Reading a nanobody interface on an acyl-CoA thioesterase, one mutation at a time

The target is an acyl-CoA thioesterase from Aliikangiella, possibly a single domain of the full protein. Enzymes of this class cut the thioester bond that joins an acyl group to coenzyme A.

Target sequence: MDAFNHINNTVYFRYFENARIEYFERTNINALMQKTKIGPILGETECKYLAPLTYPDKITVGAKVTEIKEKRFSQHYEVFSHKMNKVVAKGRGEIVYFNYADAQTCRIPDEILAAIDRLENQVAGER

The binder is a 113-residue nanobody, numbered straight along the chain rather than by an antibody scheme.

Starting nanobody: DVQLQASGGGSVQAGGSLRLSCVASQNIPSFDAIGWYRQVPGSQRERVALILPRRTLIAGSVEGRFTISRDNAKNSIYLQMNNLKPEDSAVYYCRAIYKDPYWGQGTQVTVSS

The predicted pose of the binder on its target:
Amino acid sequence: MDAFNHINNTVYFRYFENARIEYFERTNINALMQKTKIGPILGETECKYLAPLTYPDKITVGAKVTEIKEKRFSQHYEVFSHKMNKVVAKGRGEIVYFNYADAQTCRIPDEILAAIDRLENQVAGER
Amino acid sequence: DVQLQASGGGSVQAGGSLRLSCVASQNIPSFDAIGWYRQVPGSQRERVALILPRRTLIAGSVEGRFTISRDNAKNSIYLQMNNLKPEDSAVYYCRAIYKDPYWGQGTQVTVSS
Repeated sequence: MDAFNHINNTVYFRYFENARIEYFERTNINALMQKTKIGPILGETECKYLAPLTYPDKITVGAKVTEIKEKRFSQHYEVFSHKMNKVVAKGRGEIVYFNYADAQTCRIPDEILAAIDRLENQVAGER
Repeated sequence: DVQLQASGGGSVQAGGSLRLSCVASQNIPSFDAIGWYRQVPGSQRERVALILPRRTLIAGSVEGRFTISRDNAKNSIYLQMNNLKPEDSAVYYCRAIYKDPYWGQGTQVTVSS
């Protein structure tokens, strides 16, 4: 294998998606959506490329919530390369809460707000 | 079984203030979330303020005028409502999450022009 086989830039958005899905599972977002038809939709996403990934590599993708509003929350993503031992990309996602039964935006349920706060408290509250 | 008892409603002129209280049957930190909703007849209940373990949320429509607080020793939360407007007239409800949602009885707030 050549030593320089760059990952396509669009792949970083798939890394962000994987982290986002795991976050939704840990906060019961998907379970509540199945029950109520109230759940998330991605409204906006972006990526800042800091260094190119080369194959092979081991990566870790992190997600955290940085801002919560009545009907939406923001996530920050980071892609860490174990080969380079540094963050190689950063991203942002805007998650809009949506009632799929009536096709309208809606408030984030209290249960989801509590689950997000609990999960973020575990990480930030290592105090 | 969680019980919530809201009080402190009343009538006030626009620009005035009221303080709502909600007494819970268990310690405030035991809830995943606890806060205030309000409802105008014919409309859905609207979240006004929410206490989470590490943060507080306030609805944009009342930001800067309403403050939520708690007194863990009294198993109580409060909604301080300042600079009240006629559109703040509603029945105010206390709501908590302890696995399932629980609602208190409403307390009427009426703001006259």

All the structures here, and all the verdicts on binding, come out of a computer model; nothing was measured at the bench.

In the modelled complex, the nanobody sits mainly against a helical part of the target that offers acids (Asp110, Glu111, Asp117) beside a small greasy patch (Leu113, Ala114). CDR2 does much of the work. Binder Leu50, Leu52 and Leu57 cover the greasy patch, while Arg54 and Arg55 reach Asp117, and Arg54 also reaches Asn121. In CDR3, Arg95 forms salt bridges with target Asp110 and Glu111, and Ile97 lies against the same two residues. In CDR1, Asp32 pairs with target Arg118. From the framework, Arg47 pairs with Asp110 and Tyr37 hydrogen-bonds to it. Each candidate below is compared with the reference, meaning the best design so far.

1. The first candidate carries p.Arg54His in CDR2. The mutation is predicted to be advantageous, by a plain margin, and becomes part of the reference. Arg54 hydrogen-bonds to target Asn121 and rests against it, while its backbone bonds to target Asp117. His54 keeps all of that and adds a side-chain hydrogen bond and packing on Asp117, though neighbouring Pro53 loses its own packing there. A likely reason is that the histidine ring is polar enough to bond and flat enough to pack, so it serves both target residues.

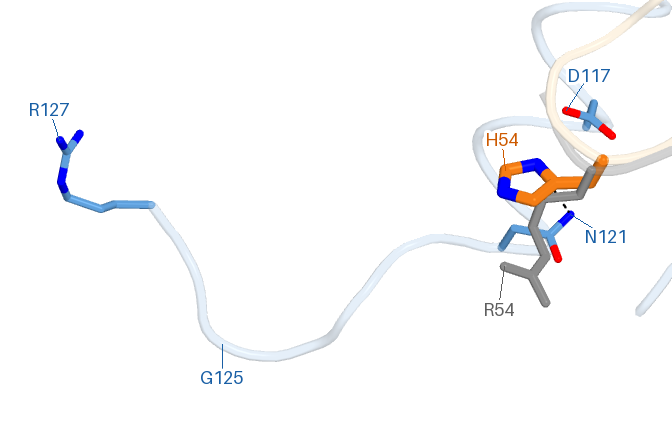
Close-up of p.Arg54His, with the old side chain in gray, the new one in orange and target residues, including Asp117 and Asn121, in blue. Dashes in these pictures mark polar contacts in a single prediction; the discussion ignores those that don't recur across predictions.

2. Next come two CDR2 mutations together, p.Leu52Tyr and p.Arg55Phe. The pair is predicted to be severely damaging, so the reference stands. There, Leu52 covers target Leu113, Ala114 and Asp117, and Arg55 lies along target Ile68. With both changed, the model settles on no reliable bound arrangement, leaving no new contacts to read. Losing a positive charge near an acidic surface may contribute, but the pair can't be split into separate effects.

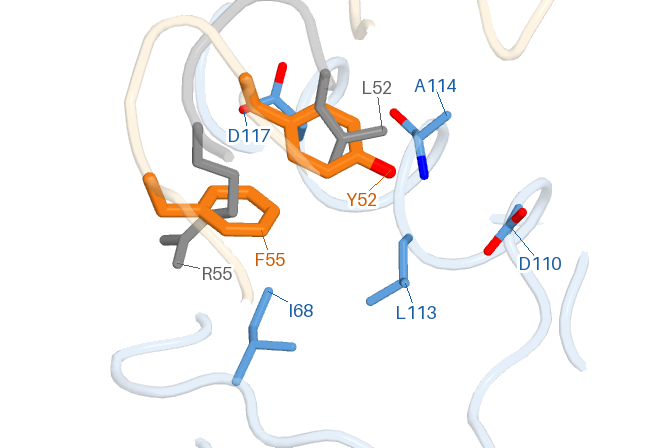
Close-up of p.Leu52Tyr and p.Arg55Phe, with target Ile68, Asp110, Leu113, Ala114 and Asp117.

3. This candidate returns to position 54 with p.His54Asp. A severely damaging effect is predicted, and His54 stays in the reference. The histidine bonds to and packs on both target Asp117 and Asn121; with aspartate, the model loses confidence in the whole pose. The probable cause is charge: the mutation places a negative side chain where the binder meets the negative Asp117.

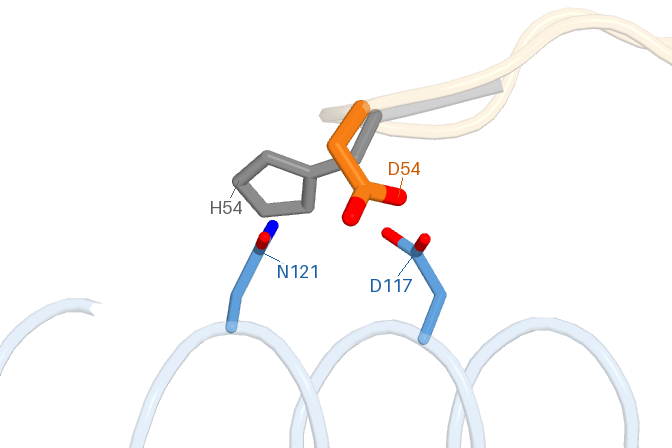
Close-up of p.His54Asp, with target Asp117 and Asn121.

4. Four CDR2 mutations arrive at once: p.Leu50Gly, p.Leu52Asn, p.Arg55Phe and p.Leu57Ile. Together they are predicted to be severely damaging, and none is kept. In the reference, Leu50, Leu52 and Leu57 all pack on target Leu113, with Leu52 also covering Ala114, and Arg55 rests on Ile68. The candidate has no dependable pose. Glycine and asparagine offer much less greasy surface than leucine, which plausibly hurts here, though no single mutation can be blamed.

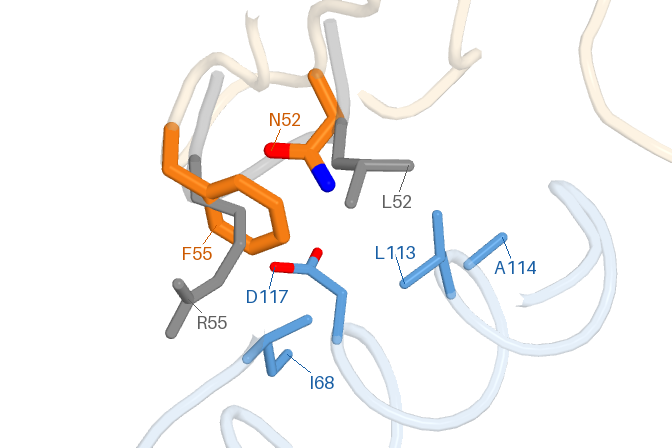
Close-up of p.Leu52Asn and p.Arg55Phe, with the variant laid onto the earlier design's pose and target Ile68, Leu113, Ala114 and Asp117 drawn.

5. Two gentler CDR2 changes follow, p.Leu52Met and p.Leu57Val. This pair is predicted to be advantageous, again plainly, and both mutations enter the reference. Met52 covers the same target residues as Leu52 did: Leu113, Ala114 and Asp117. Val57 retreats to a marginal touch on Leu113, while the backbone of Arg55 gains a hydrogen bond to Asp117. Both new side chains remain nonpolar, which suits the greasy patch, but the contacts don't show which mutation brings the gain.

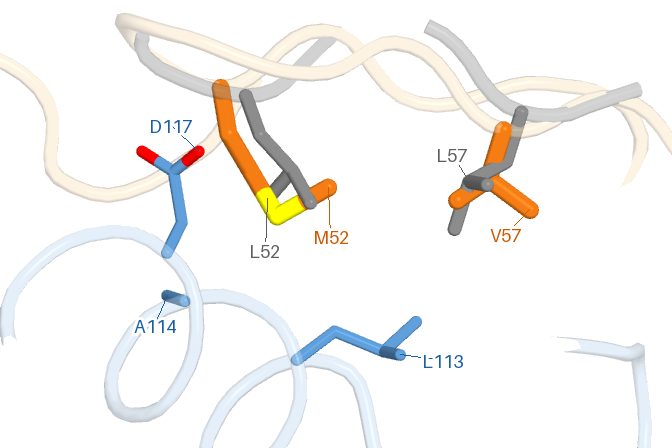
Close-up of p.Leu52Met and p.Leu57Val, with target Leu113, Ala114 and Asp117.

6. The next candidate spreads over all three loops: p.Ala33Ser in CDR1, p.Arg55Ser in CDR2, and p.Arg95Leu with p.Ile97Lys in CDR3. As a set they are predicted to be tolerated, with no real change, so the reference is kept. Ser33 makes no lasting contact. Ser55 gives up target Ile68 but hydrogen-bonds to Asp117. Leu95 loses the salt bridges to Asp110 and Glu111, while Lys97 forms a new one with Asp110. Moving the positive charge from 95 to 97 may partly balance the books; Val57 also packs better, and Tyr37 less well.

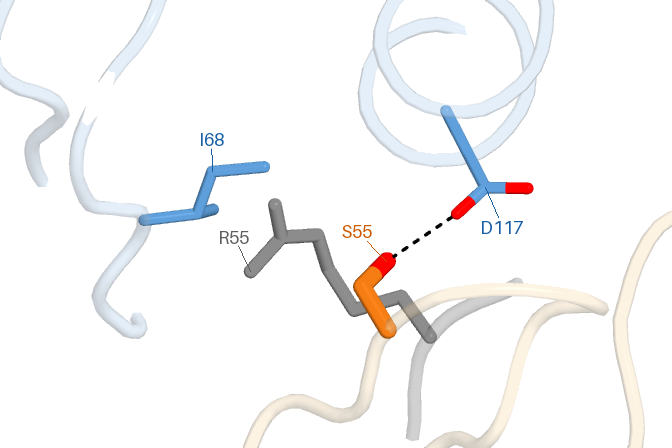
Close-up of p.Arg55Ser, with target Ile68 and Asp117.

7. Now a single CDR3 mutation, p.Pro101Tyr. It is predicted to be damaging, plainly though not drastically, and Pro101 remains. The proline only grazes target Glu111, whereas Tyr101 hydrogen-bonds to it and packs on it. On contacts alone this should look like an improvement, so they don't explain the verdict.

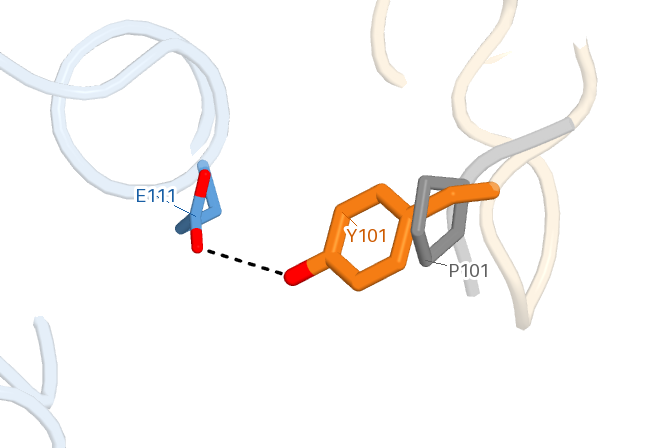
Close-up of p.Pro101Tyr, with target Glu111.

8. The same tyrosine returns with a CDR2 partner: p.Pro53Leu plus p.Pro101Tyr. Once more the prediction is damaging, by a plain margin, and neither is carried forward. Leu53 gains a backbone hydrogen bond to target Asp117, where Pro53 has only a faint touch, and Tyr101 again engages Glu111. Meanwhile binder Arg95 drops its salt bridge with Glu111. That lost charge pairing may offset the gains, but the share of each mutation is unknown.

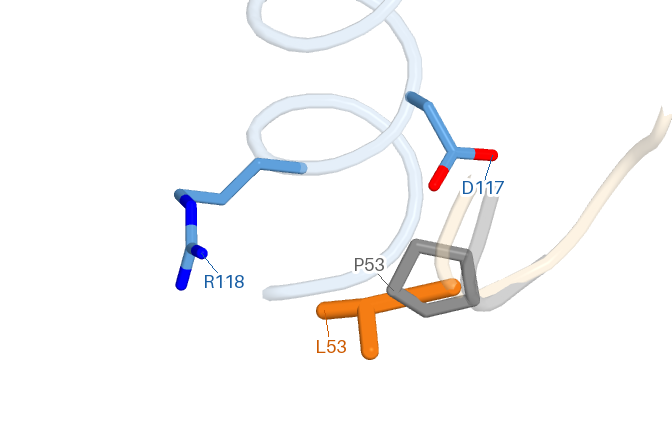
Close-up of p.Pro53Leu, with target Asp117 and Arg118.

9. Four mutations come together here: p.Asp32Gln, p.Leu50Asp, p.Arg55Ser and p.Pro101Gly. The combination is predicted to be severely damaging, and the reference is unchanged. It had Asp32 paired with target Arg118, Leu50 on Asp110 and Leu113, and Arg55 on Ile68 and Asp117. No trustworthy pose remains. The most suspicious change is Leu50Asp, since it sets a negative charge beside the negative Asp110, but that is inference from a mixed set.

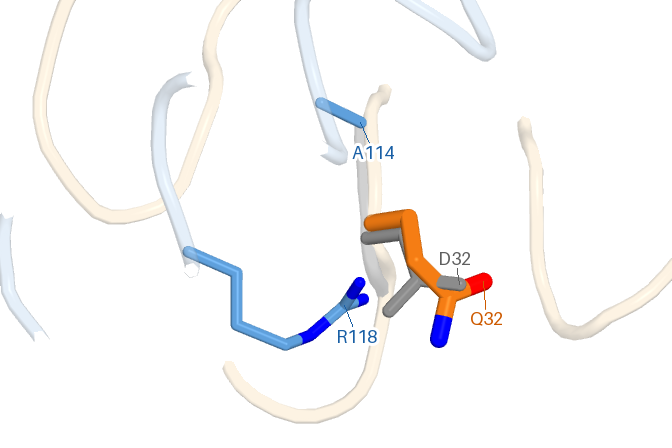
Close-up of p.Asp32Gln, with the variant laid onto the earlier design's pose and target Ala114 and Arg118 drawn.

10. This candidate pairs p.Asp32Tyr in CDR1 with p.Pro53Val in CDR2. Severe damage is predicted, so both are dropped. Tyr32 finds no stable partner in place of the Asp32 salt bridge to target Arg118. Val53 does gain a backbone hydrogen bond to Asp117, yet nearby His54 loses its side-chain bond and packing on that residue, and Arg47 lets go of the Ile108 backbone. The losses outweigh the single gain, which fits the prediction without assigning blame.

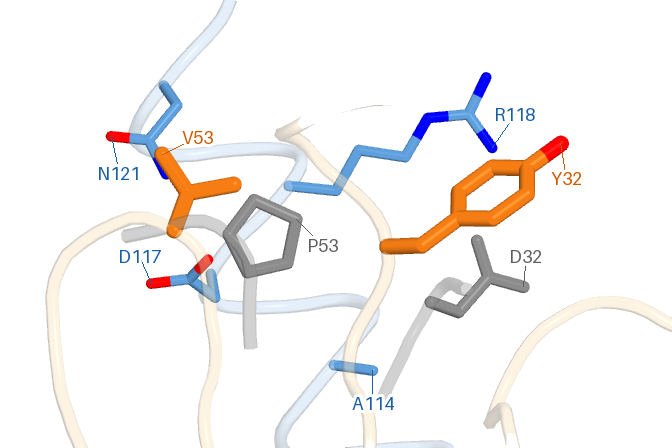
Close-up of p.Asp32Tyr and p.Pro53Val, with target Ala114, Asp117, Arg118 and Asn121.

11. Four mutations are tested as a block: p.Asp32Pro, p.Pro53Leu, p.Ile58Leu and p.Ile97Leu. The block is predicted to be advantageous, by a plain margin, and all four join the reference. Pro32 gives up the salt bridge to target Arg118 for a light touch on Ala114. Leu53 gains a backbone bond to Asp117, Leu58 grazes Glu70, and Leu97 packs on Asp110 and Glu111 just as Ile97 did. Arg55 turns from Ile68 to a salt bridge with Asp117 and a bond to Asn121, while Val57 settles on Leu113. Tyr37 and Arg95 each lose a contact. The stronger charge pairing at Arg55 is a plausible contributor, but no one mutation earns the credit.

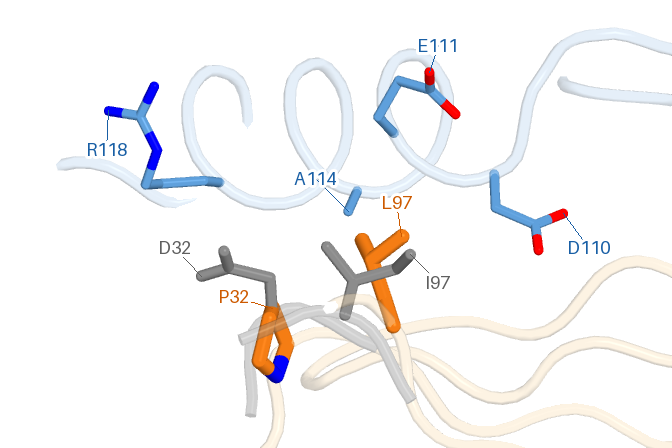
Close-up of p.Asp32Pro and p.Ile97Leu, with target Asp110, Glu111, Ala114 and Arg118.

12. p.Pro101Tyr is tried again, now in the updated reference. This time it is predicted to be tolerated, essentially neutral, and Pro101 is retained. Tyr101 hydrogen-bonds to target Glu111, where the proline has no steady contact. Elsewhere, Arg55 packs on Ile68 but loses its bond to Asn121. That exchange may be why nothing is gained overall.

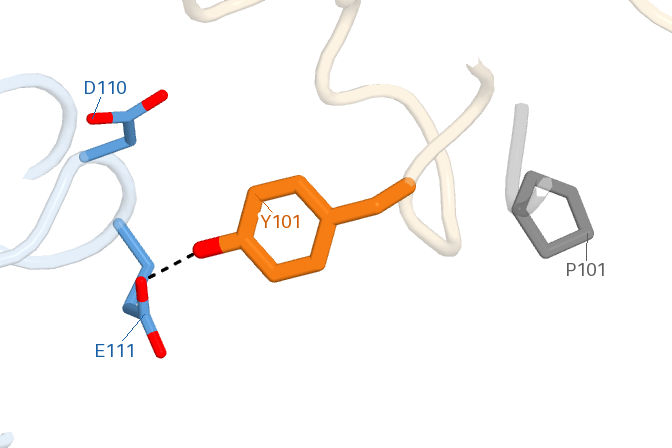
Close-up of p.Pro101Tyr, with the old binder laid onto the new pose and target Asp110 and Glu111 drawn.

13. A lone CDR2 mutation, p.Leu58Tyr, comes next. It is predicted to be tolerated, with no meaningful shift, and Leu58 stays. Either side chain merely brushes target Glu70. A position with so little contact probably has little say in binding, even when the swap is large and aromatic.

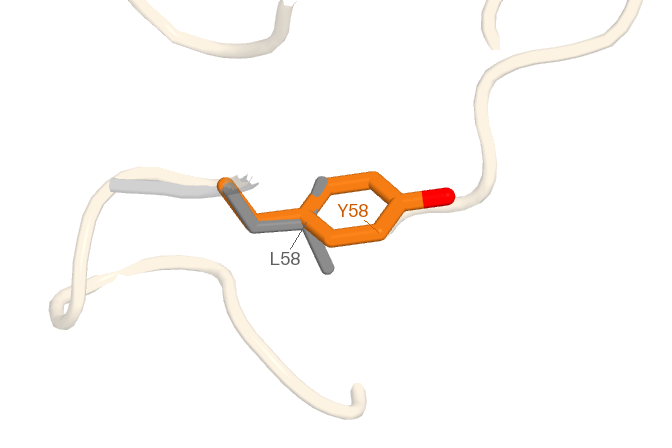
Close-up of p.Leu58Tyr, where no target residue is close enough to be drawn.

14. Here p.Ala59Leu in CDR2 is combined with p.Leu97Ile in CDR3. The two together are predicted to be severely damaging, and neither is adopted. The listed contacts hardly move: residue 59 still skims target Glu70, residue 97 still packs on Asp110 and Glu111, and Tyr37 even regains packing on Asp110. The contacts therefore offer no explanation. Isoleucine sat at 97 in earlier references, which casts some suspicion on the bulkier residue at 59, but the pair is never separated.

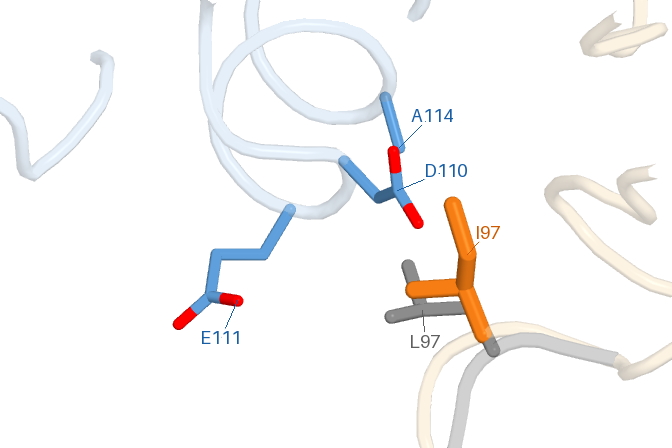
Close-up of p.Leu97Ile, with target Asp110, Glu111 and Ala114.

15. p.Pro32Asp, which restores the original CDR1 residue, is joined by p.Pro101Tyr. The pair is predicted to be tolerated, about level with the reference, which keeps both prolines. Asp32 recovers its salt bridge with target Arg118, and Tyr101 lightly touches Asp110 and Glu111. Arg55 again trades its Asn121 bond for packing on Ile68. The regained charge pair seems to bring little net benefit, perhaps because of that trade.

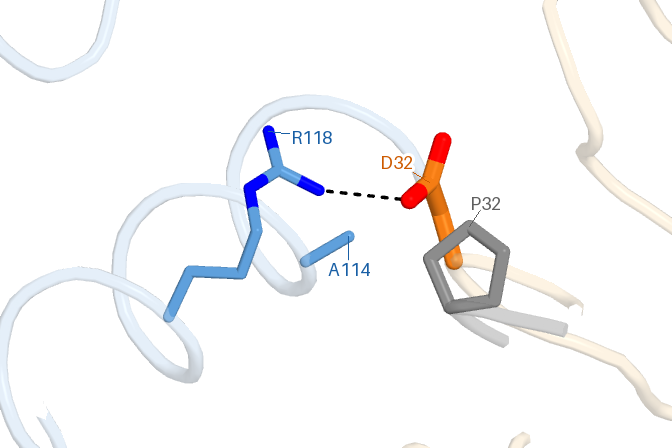
Close-up of p.Pro32Asp, with target Ala114 and Arg118.

16. The next single mutation is p.Leu97Gln in CDR3. Plain damage is predicted, and Leu97 holds its place. Leucine packs on both target Asp110 and Glu111; glutamine keeps only Glu111. Arg55 also swaps its Asn121 bond for Ile68. Glutamine is polar yet uncharged, so it probably supplies neither leucine's greasy contact nor the salt bridge a lysine can make with Asp110.

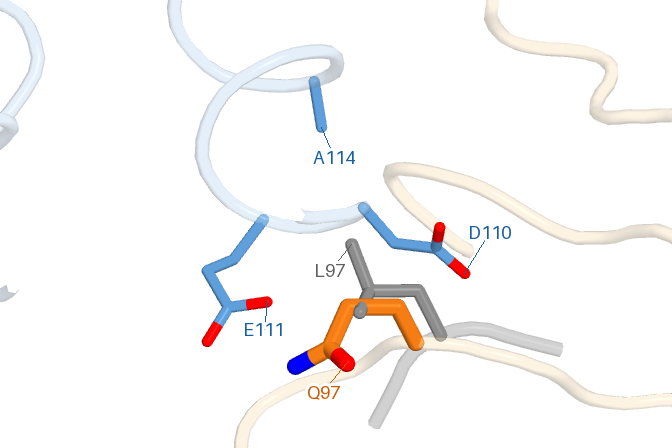
Close-up of p.Leu97Gln, with target Asp110, Glu111 and Ala114.

17. Position 53 is revisited with p.Leu53His. The mutation is predicted to be damaging, to a plain degree, so Leu53 remains. Locally it looks rich: His53 keeps the backbone bond to target Asp117, adds a side-chain bond, and packs on Asp117 and Asn121. Around it, however, Met52 leaves Leu113 and Ala114 for Ile68, and Leu50 comes off Asp110. The likely lesson is that new polar contacts don't repay the greasy ones lost next door.

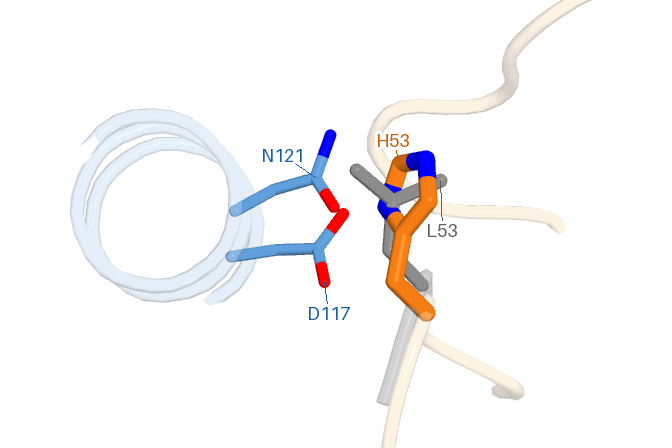
Close-up of p.Leu53His, with the old binder laid onto the new pose and target Asp117 and Asn121 drawn.

18. Four mutations share this candidate: p.Leu53Phe, p.His54Ser and p.Ala59Gly in CDR2, and p.Tyr98Arg in CDR3. Their joint effect is predicted to be severely damaging, and none is carried forward. Phe53 keeps the backbone bond to target Asp117 and packs on Asn121. Ser54 preserves the hydrogen bonds of His54 but not its packing, and Arg55 loses Asn121. Gly59 still only skims Glu70, and Arg98 has no steady contact. Serine's small size may explain the missing packing, but not necessarily the whole drop.

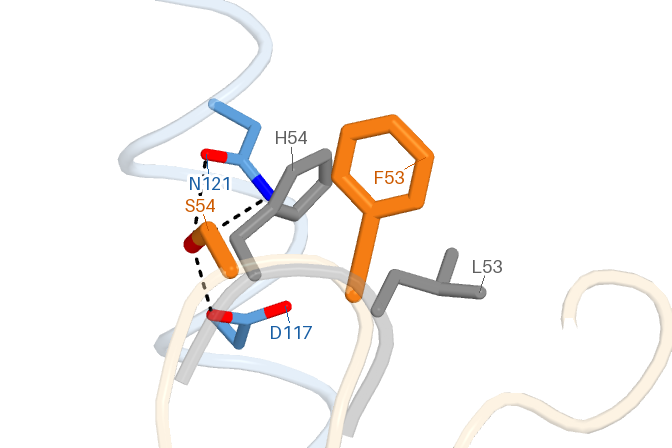
Close-up of p.Leu53Phe and p.His54Ser, with target Asp117 and Asn121.

19. The last candidate is p.His54Gln, alone. It is predicted to be damaging, by a plain margin, and His54 is kept. Gln54 retains the backbone bond to target Asp117 and packing on Asn121, but loses the side-chain bonds to both residues and the packing on Asp117. Glutamine is polar but lacks an aromatic ring, which may be why it covers Asp117 less well.

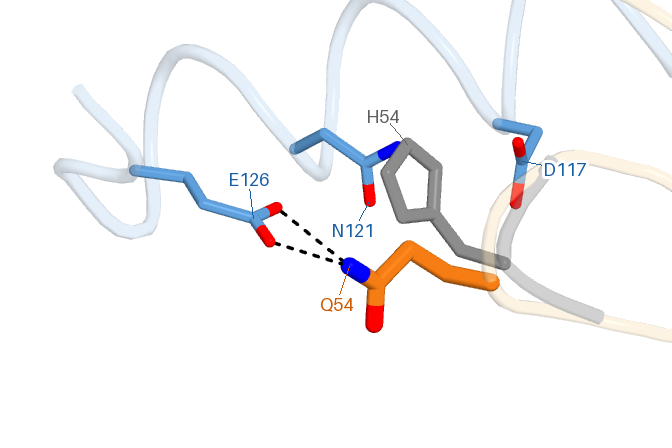
Close-up of p.His54Gln, with target Asp117, Asn121 and Glu126.

The best design is therefore the reference set by candidate 11. It differs from the start by p.Asp32Pro, p.Leu52Met, p.Pro53Leu, p.Arg54His, p.Leu57Val, p.Ile58Leu and p.Ile97Leu, and is predicted to bind far better than the starting nanobody.

Final nanobody: DVQLQASGGGSVQAGGSLRLSCVASQNIPSFPAIGWYRQVPGSQRERVALIMLHRTVLAGSVEGRFTISRDNAKNSIYLQMNNLKPEDSAVYYCRALYKDPYWGQGTQVTVSS

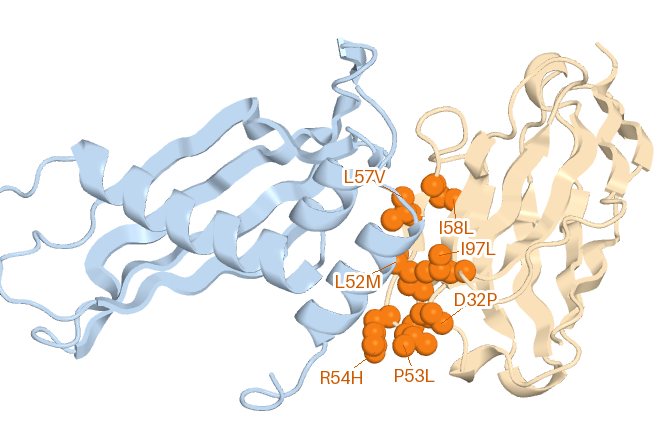
The whole final complex, with the target in pale blue, the binder in pale orange and the side chains that differ from the start as orange spheres.

What does this target want from a binder? The predictions favor a CDR2 that is greasy in the middle and polar or positive beside it. Binder positions 50, 52 and 57 face target Leu113, with 52 also covering Ala114, and they call for nonpolar side chains: Leu50, Met52 and Val57 in the final design. Polar, acidic or very small replacements at 50 and 52 appear only in failing combinations, so the warning against them is reasonable but not isolated.

Position 54 gives the clearest lesson. Histidine bonds to and packs on target Asp117 and Asn121, and is favored over arginine, glutamine and especially aspartate in single swaps. Next to it, Arg55 suits the acidic Asp117. Serine there is tolerated in one mixed set, while phenylalanine occurs only in failures. At 53, leucine is favored over histidine, whose extra contacts come with losses among its neighbours.

In CDR3, position 97 does best with a nonpolar side chain against Asp110 and Glu111; glutamine is disfavored, and lysine passes only alongside other changes. From the framework, Arg47 pairs with target Asp110 and should be left in place, although no mutation tests it. Position 58 matters little, and tyrosine at 101 never helps, even when it adds contacts. Changes at 59 are best avoided, with the caveat that they were tried only in company.

Above all, avoid placing negative charge against this acidic surface, and don't judge a mutation by its own new contacts alone: check what its neighbours give up.